The target was a bacterial oxidative damage protection protein, with the sequence: MATLKCSRCGQEREAVTNVAFYTGDVKDKLMANACQVCWDEWIKMQIMIINEYRLNLMDPKTDEFLNKQVLAFFNLDGGAKQASVDYVPPEGAE

The starting binder was a nanobody (VHH) of 120 residues: QVQLQESGGGLVQAGGSLRLSCAASGSIFIIMAMGWYRQAPGKQRELVAAITSFGRTDYANSVKGRFTISRDNAANTVYLQMNSLKPEDTAVYYCNVEVLDDRYGQLSYWGQGTQVTVSS

The site combined helical residues of the target (K27, W39, I43, Q46, I47, I50, P60 and D63) with loop residues (N18, A20, F21, T23, L57, M58 and D59). Numbering runs sequentially along each chain and follows no antibody scheme. All structures and outcomes described here were computed, and none was confirmed by experiment.

The change E98Y, in CDR3, was evaluated for binding, and the prediction was strongly unfavorable. The glutamate had hydrogen-bonded to target N18, whereas the tyrosine candidate could not be placed reliably on the target. A rigid aromatic ring is probably a poor substitute for a carboxylate facing an asparagine amide. The starting sequence remained the working design.

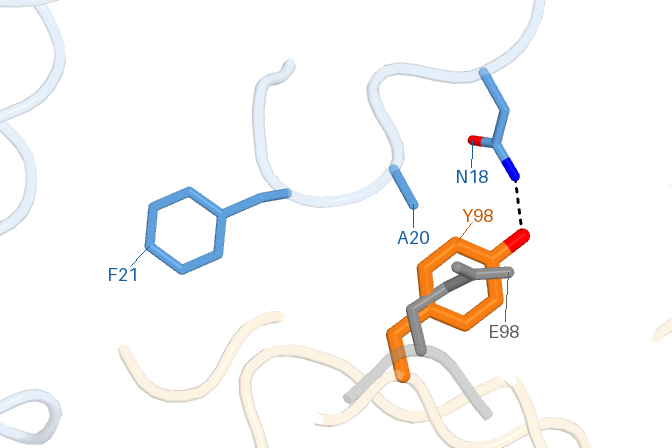
E98Y beside target N18, A20 and F21, with the old side chain in gray, the new one in orange and the target's residues in blue. Dashes in these pictures mark polar contacts in a single prediction; the description keeps to bonds found in a majority of the models.

With V99K, also in CDR3, predicted binding held about steady. The valine had no consistent contact and the lysine only grazed target F21, so the position seemed to contribute little. The change was not kept.

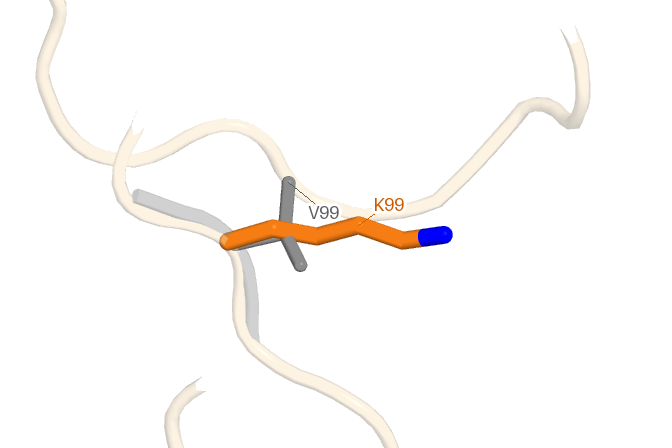
V99K, with no target residue close enough to be drawn.

The predicted outcome for S53K, compared with the working design, was a large loss. This CDR2 serine had hydrogen-bonded to the backbone of target L57, and with lysine no dependable complex emerged. A long, charged chain probably cannot reproduce the close approach of a small hydroxyl to the main chain.

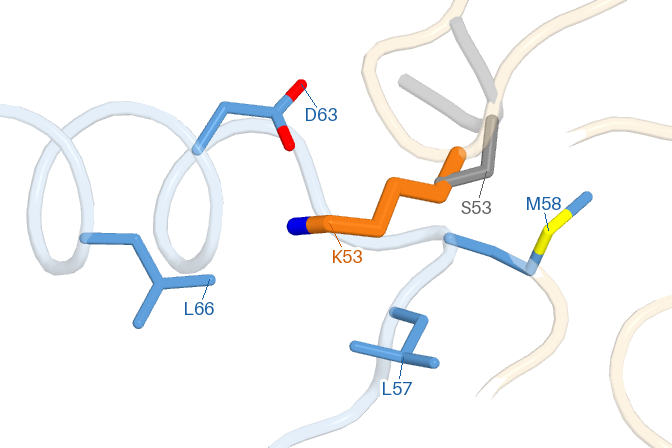
S53K near target L57, M58, D63 and L66.

Combining I30L in CDR1 with F54M in CDR2 gave a much worse predicted binder. Both original residues had rested against target L57, and F54 also against target T62 and D63. The replacements were still hydrophobic, yet the binding mode became uncertain. Shape may have mattered, though neither change was tested alone.

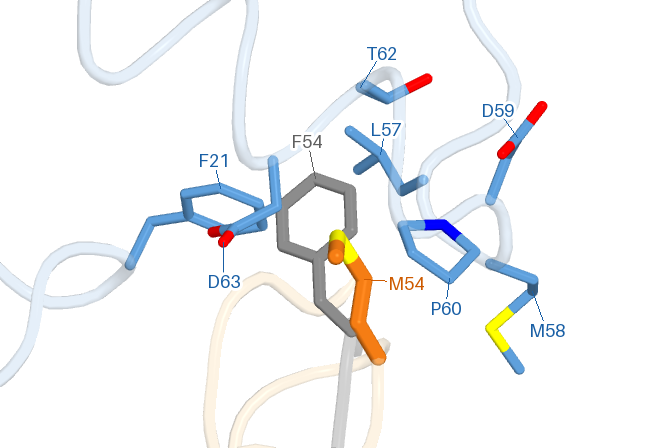
F54M among target F21, L57, T62 and D63.

When M32V with Q106L was set against the working design, the predicted advantage lay heavily with the working design. In CDR1, M32 had leaned on target F21. In CDR3, Q106 had hydrogen-bonded to target W39 and the N18 backbone while touching I43. Valine has less reach than methionine and leucine's side chain cannot hydrogen-bond, so either could explain why no trustworthy arrangement was found.

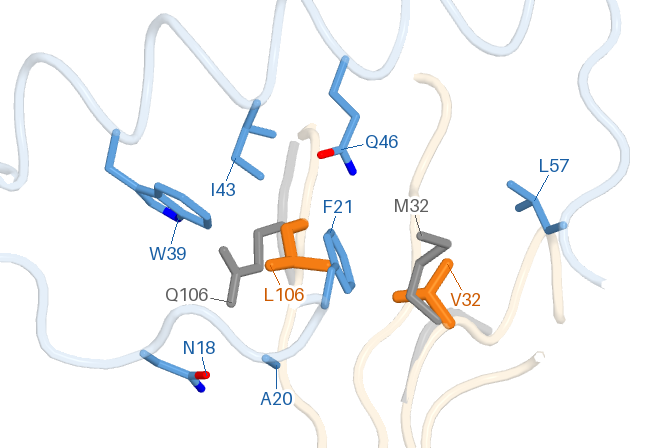
Q106L and M32V laid onto the earlier design's pose, with target N18, F21, W39 and I43.

With F29D in CDR1 and D102N in CDR3, the predicted affinity rose. Position 29 had no stable contact before or after. D102 had only brushed target I47 and N51, whereas the new asparagine hydrogen-bonded to N51. A neutral amide, able to both donate and accept, may suit this partly hydrophobic spot better than a charge, but the credit could not be divided. Both changes entered the working design.

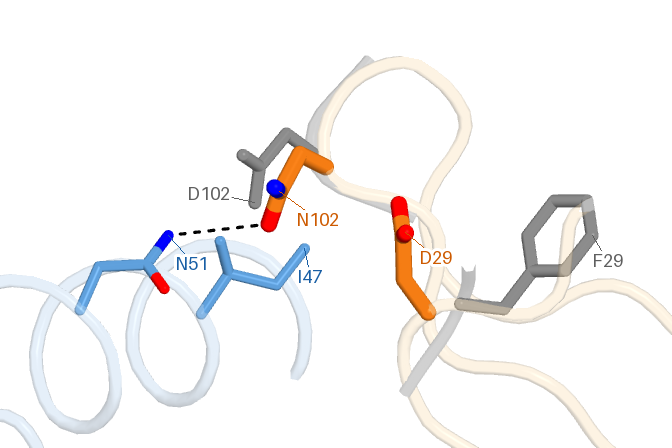
D102N and F29D, with target I47 and N51.

T52W and R56H were evaluated together in CDR2, and the computed verdict was strongly unfavorable. T52 had sat against target F21, while R56 had touched target T23 and formed a salt bridge with D63. The candidate had no reliable placement. Tryptophan may have crowded the site, and the shorter, mostly neutral histidine would be unlikely to sustain the bridge.

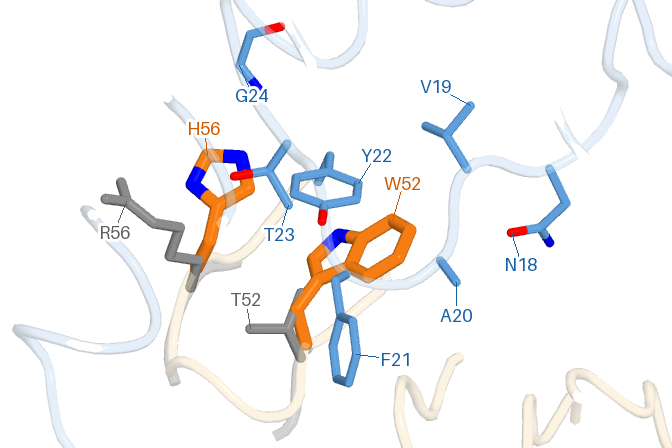
R56H and T52W laid onto the earlier design's pose, with target A20, F21 and T23.

After R56N and the CDR3 change D101K, predicted binding deteriorated sharply, leaving the complex unresolved. D101 had lain only at the margin of target I47, so the missing arginine charge opposite target D63 was the more obvious suspect. An effect of the charge reversal in CDR3 could not be excluded.

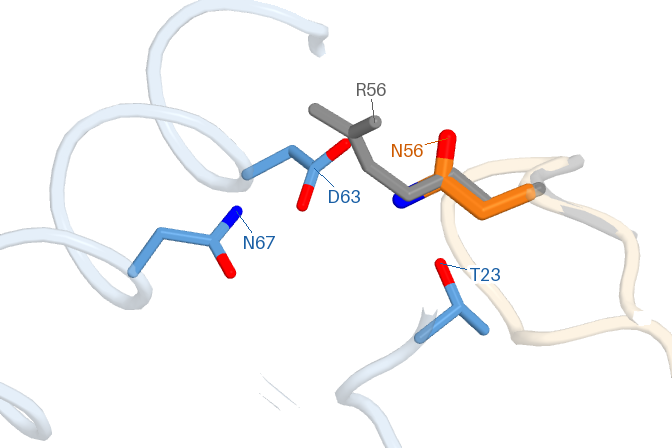
R56N laid onto the earlier design's pose, with target T23, D63 and N67.

For T52I with F54T, the predicted outcome was a gain. I52 kept the contact with target F21 and added T23. F54 had by then lain against target F21, L57, T62, D63 and L66. The smaller threonine kept F21 and D63, nestled against the target's M58, D59 and P60, and hydrogen-bonded to D63, while its backbone bonded to that of L57. Nearby, binder S53 regained its bond to the L57 backbone, and R56 exchanged packing for a hydrogen bond at target T23. Removing the ring apparently let CDR2 settle closer, and both changes were carried forward.

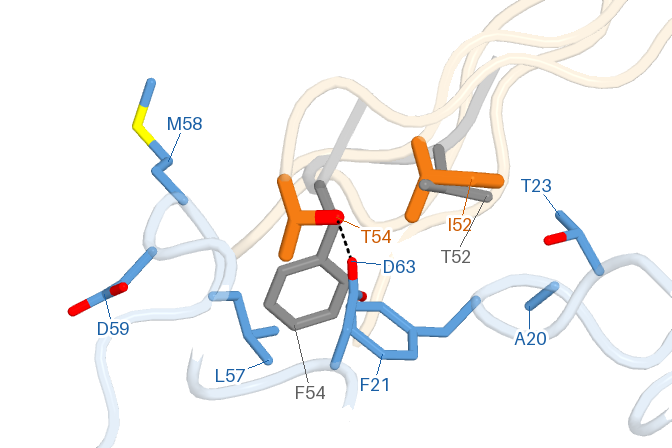
F54T and T52I with target F21, T23, L57, M58, D59 and D63.

The pair T54I and R56N made a far worse predicted binder, with no convincing docked structure. Isoleucine lacks the hydroxyl of T54, and asparagine lacks the charge of R56. Both polar links to target D63 were thus removed at once, a plausible cause of the decline.

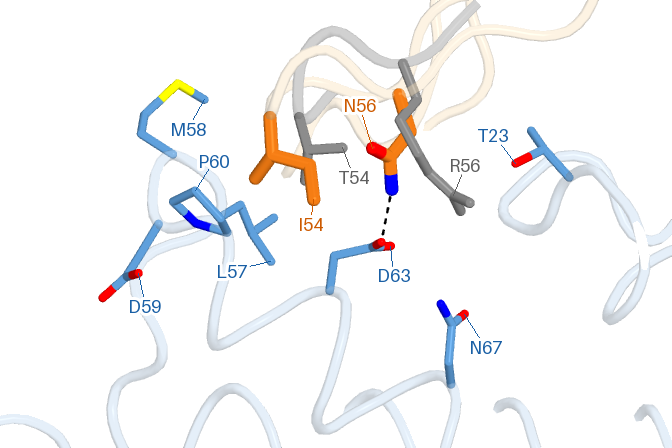
T54I and R56N near target T23, L57, P60 and D63.

In the comparison of I52T with the working design, the predicted advantage went to the candidate. The restored threonine touched target F21 only, and binder D58 also lost its contact with target T23, so the contacts did not explain the gain. The reversion did isolate F54T as the beneficial member of the earlier pair, and it became the working design.

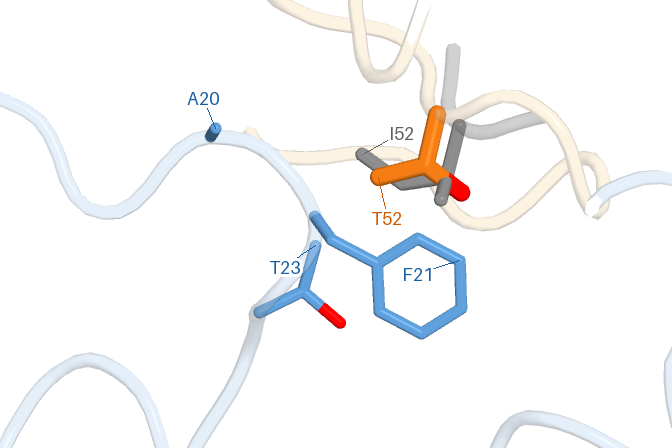
I52T beside target A20, F21 and T23.

With T52A and R56L, the modelled affinity fell steeply and the nanobody's position became uncertain. Alanine offers target F21 less surface than threonine did. Leucine might mimic the aliphatic stem of arginine against target T23, but it cannot pair with the D63 carboxylate.

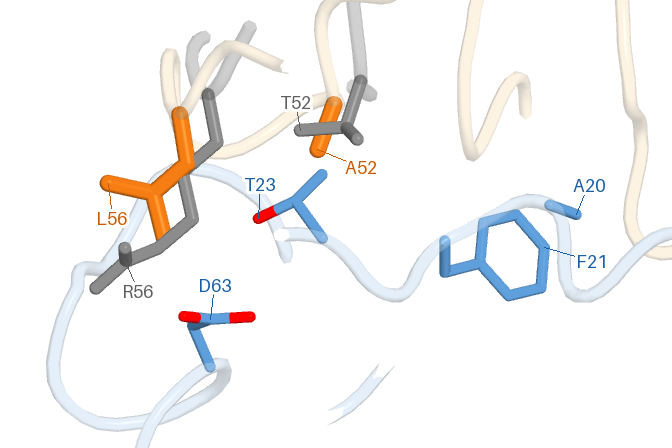
R56L and T52A with target A20, F21, T23 and D63.

R56Q was assessed together with L100V in CDR3, and the prediction was highly unfavorable, with no secure binding mode. Glutamine is polar but cannot form the salt bridge to target D63. Valine, a carbon shorter than leucine, may have fallen short of target I47, on which L100 had rested.

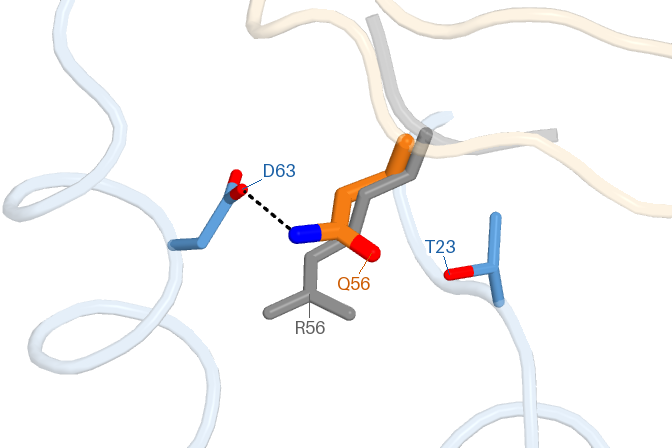
R56Q opposite target T23 and D63.

Under T52Y and Q106K, predicted binding weakened greatly, and the complex could not be modelled with confidence. Tyrosine brought bulk to the position facing target F21. Lysine can donate hydrogen bonds but cannot accept them, so it probably could not serve both target W39 and the N18 backbone as glutamine had.

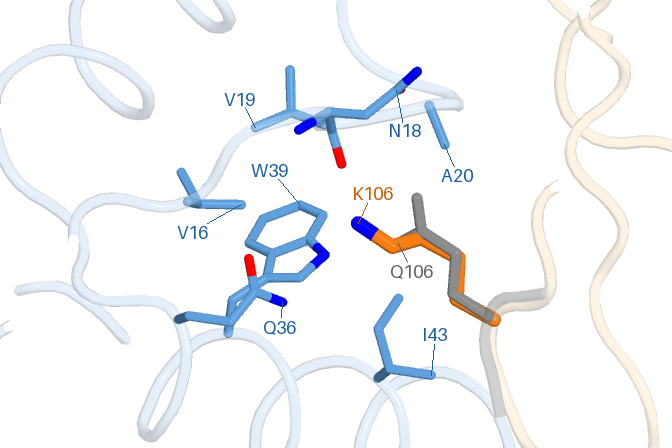
Q106K laid onto the earlier design's pose, with target N18, W39 and I43.

The computed outcome for M32I with A33W, both in CDR1, was a large loss. I32 still met target A20 and F21, and W33 still met A20, but binder framework residue Y37 lost a hydrogen bond to target N18. The much larger tryptophan may have nudged the surfaces apart, although these modest differences did not fully explain the drop.

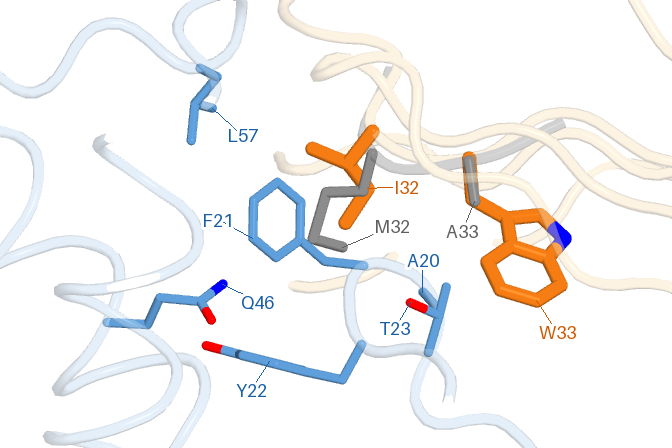
M32I and A33W near target A20, F21 and L57.

S53P together with E98G yielded a much poorer predicted binder. Proline touched target F21 and L57 but lost the serine's backbone hydrogen bond, and glycine gave up the glutamate's hold on target N18 and A20. Binder M32 also left target A20 and T54 left F21. New packing between binder D58 and target K27 evidently did not compensate.

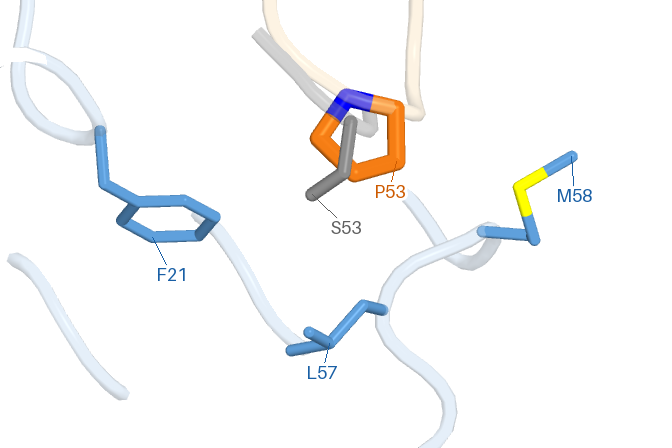
S53P with target F21, L57 and M58.

Between A33F with L100S and the working design, the prediction favored the working design by a wide margin and left the candidate's placement in doubt. Phenylalanine may have been too large where alanine had met target A20, while serine removed the hydrophobic cover from target I47.

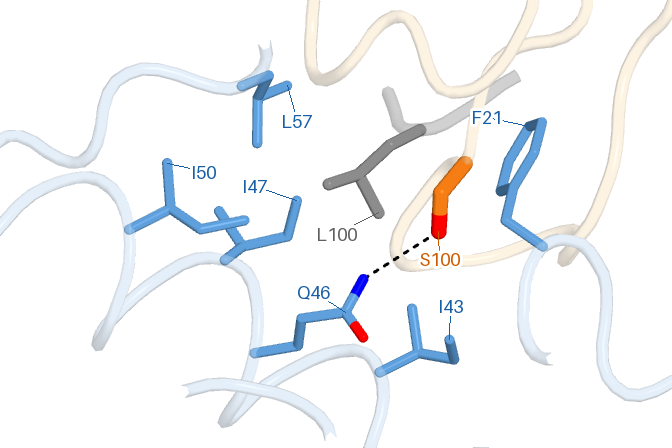
L100S facing target I43, Q46, I47 and I50.

With S53A and L100I, the expected affinity dropped severely, again without a credible complex. Alanine lacks the hydroxyl available to the target L57 backbone, and isoleucine branches earlier than leucine and may fit target I47 differently. Either subtle change could have been responsible.

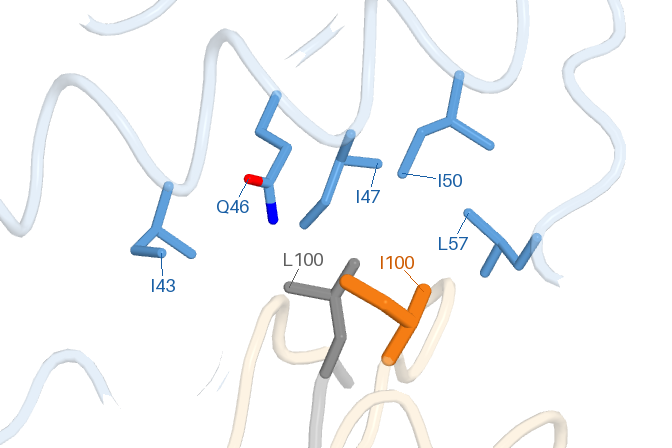
L100I facing target I43, I47 and I50.

E98T was evaluated alone, and its predicted effect was strongly unfavorable. Threonine retained contact with target A20 but lost both the packing and the hydrogen bond at N18. Taken with the tyrosine and glycine candidates, this suggested that the position needs glutamate's combination of reach and hydrogen-bond acceptance.

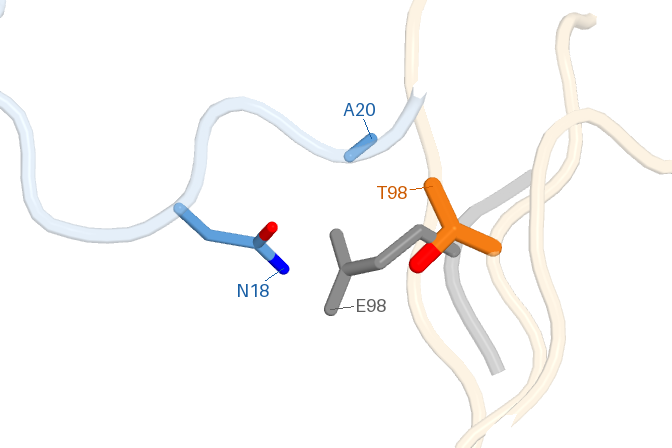
E98T beside target N18 and A20.

The best design overall was the one obtained after the I52T reversion, carrying F29D, F54T and D102N. It had a confidently modelled interface and was predicted to bind far better than the start. Its sequence was: QVQLQESGGGLVQAGGSLRLSCAASGSIDIIMAMGWYRQAPGKQRELVAAITSTGRTDYANSVKGRFTISRDNAANTVYLQMNSLKPEDTAVYYCNVEVLDNRYGQLSYWGQGTQVTVSS

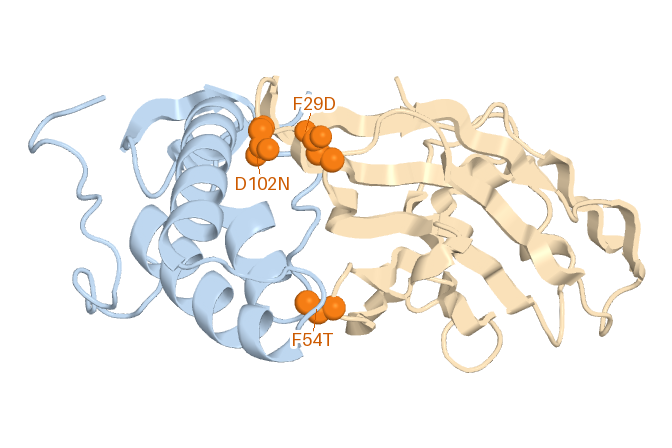
The whole final complex, with the target in pale blue, the binder in pale orange and the side chains that differ from the start as orange spheres.

The predictions favored a close-fitting, polar CDR2 against the target stretch from L57 to D63: serine at binder position 53 for the L57 backbone, and threonine at 54 and arginine at 56 for D63, with binder D58 paired to target K27. In CDR3 they favored glutamate at 98 for target N18, which binder Y37 also engaged, glutamine at 106 for target W39 and the N18 backbone, and leucine at 100 against target I47. Binder M32, A33 and T52 covered target A20 and F21, while binder I30 and N73 met target L57 and M58, respectively. The pair D29 and N102 was also favored, although the bond from N102 to target N51 did not persist in the final model.

The predictions argued against lysine at binder position 53 and tyrosine or threonine at 98, each tested alone. On the weaker evidence of paired changes, they also disfavored aromatic residues at 33 or 52, loss of the charge at 56, and replacement of the binder's M32, L100 or Q106.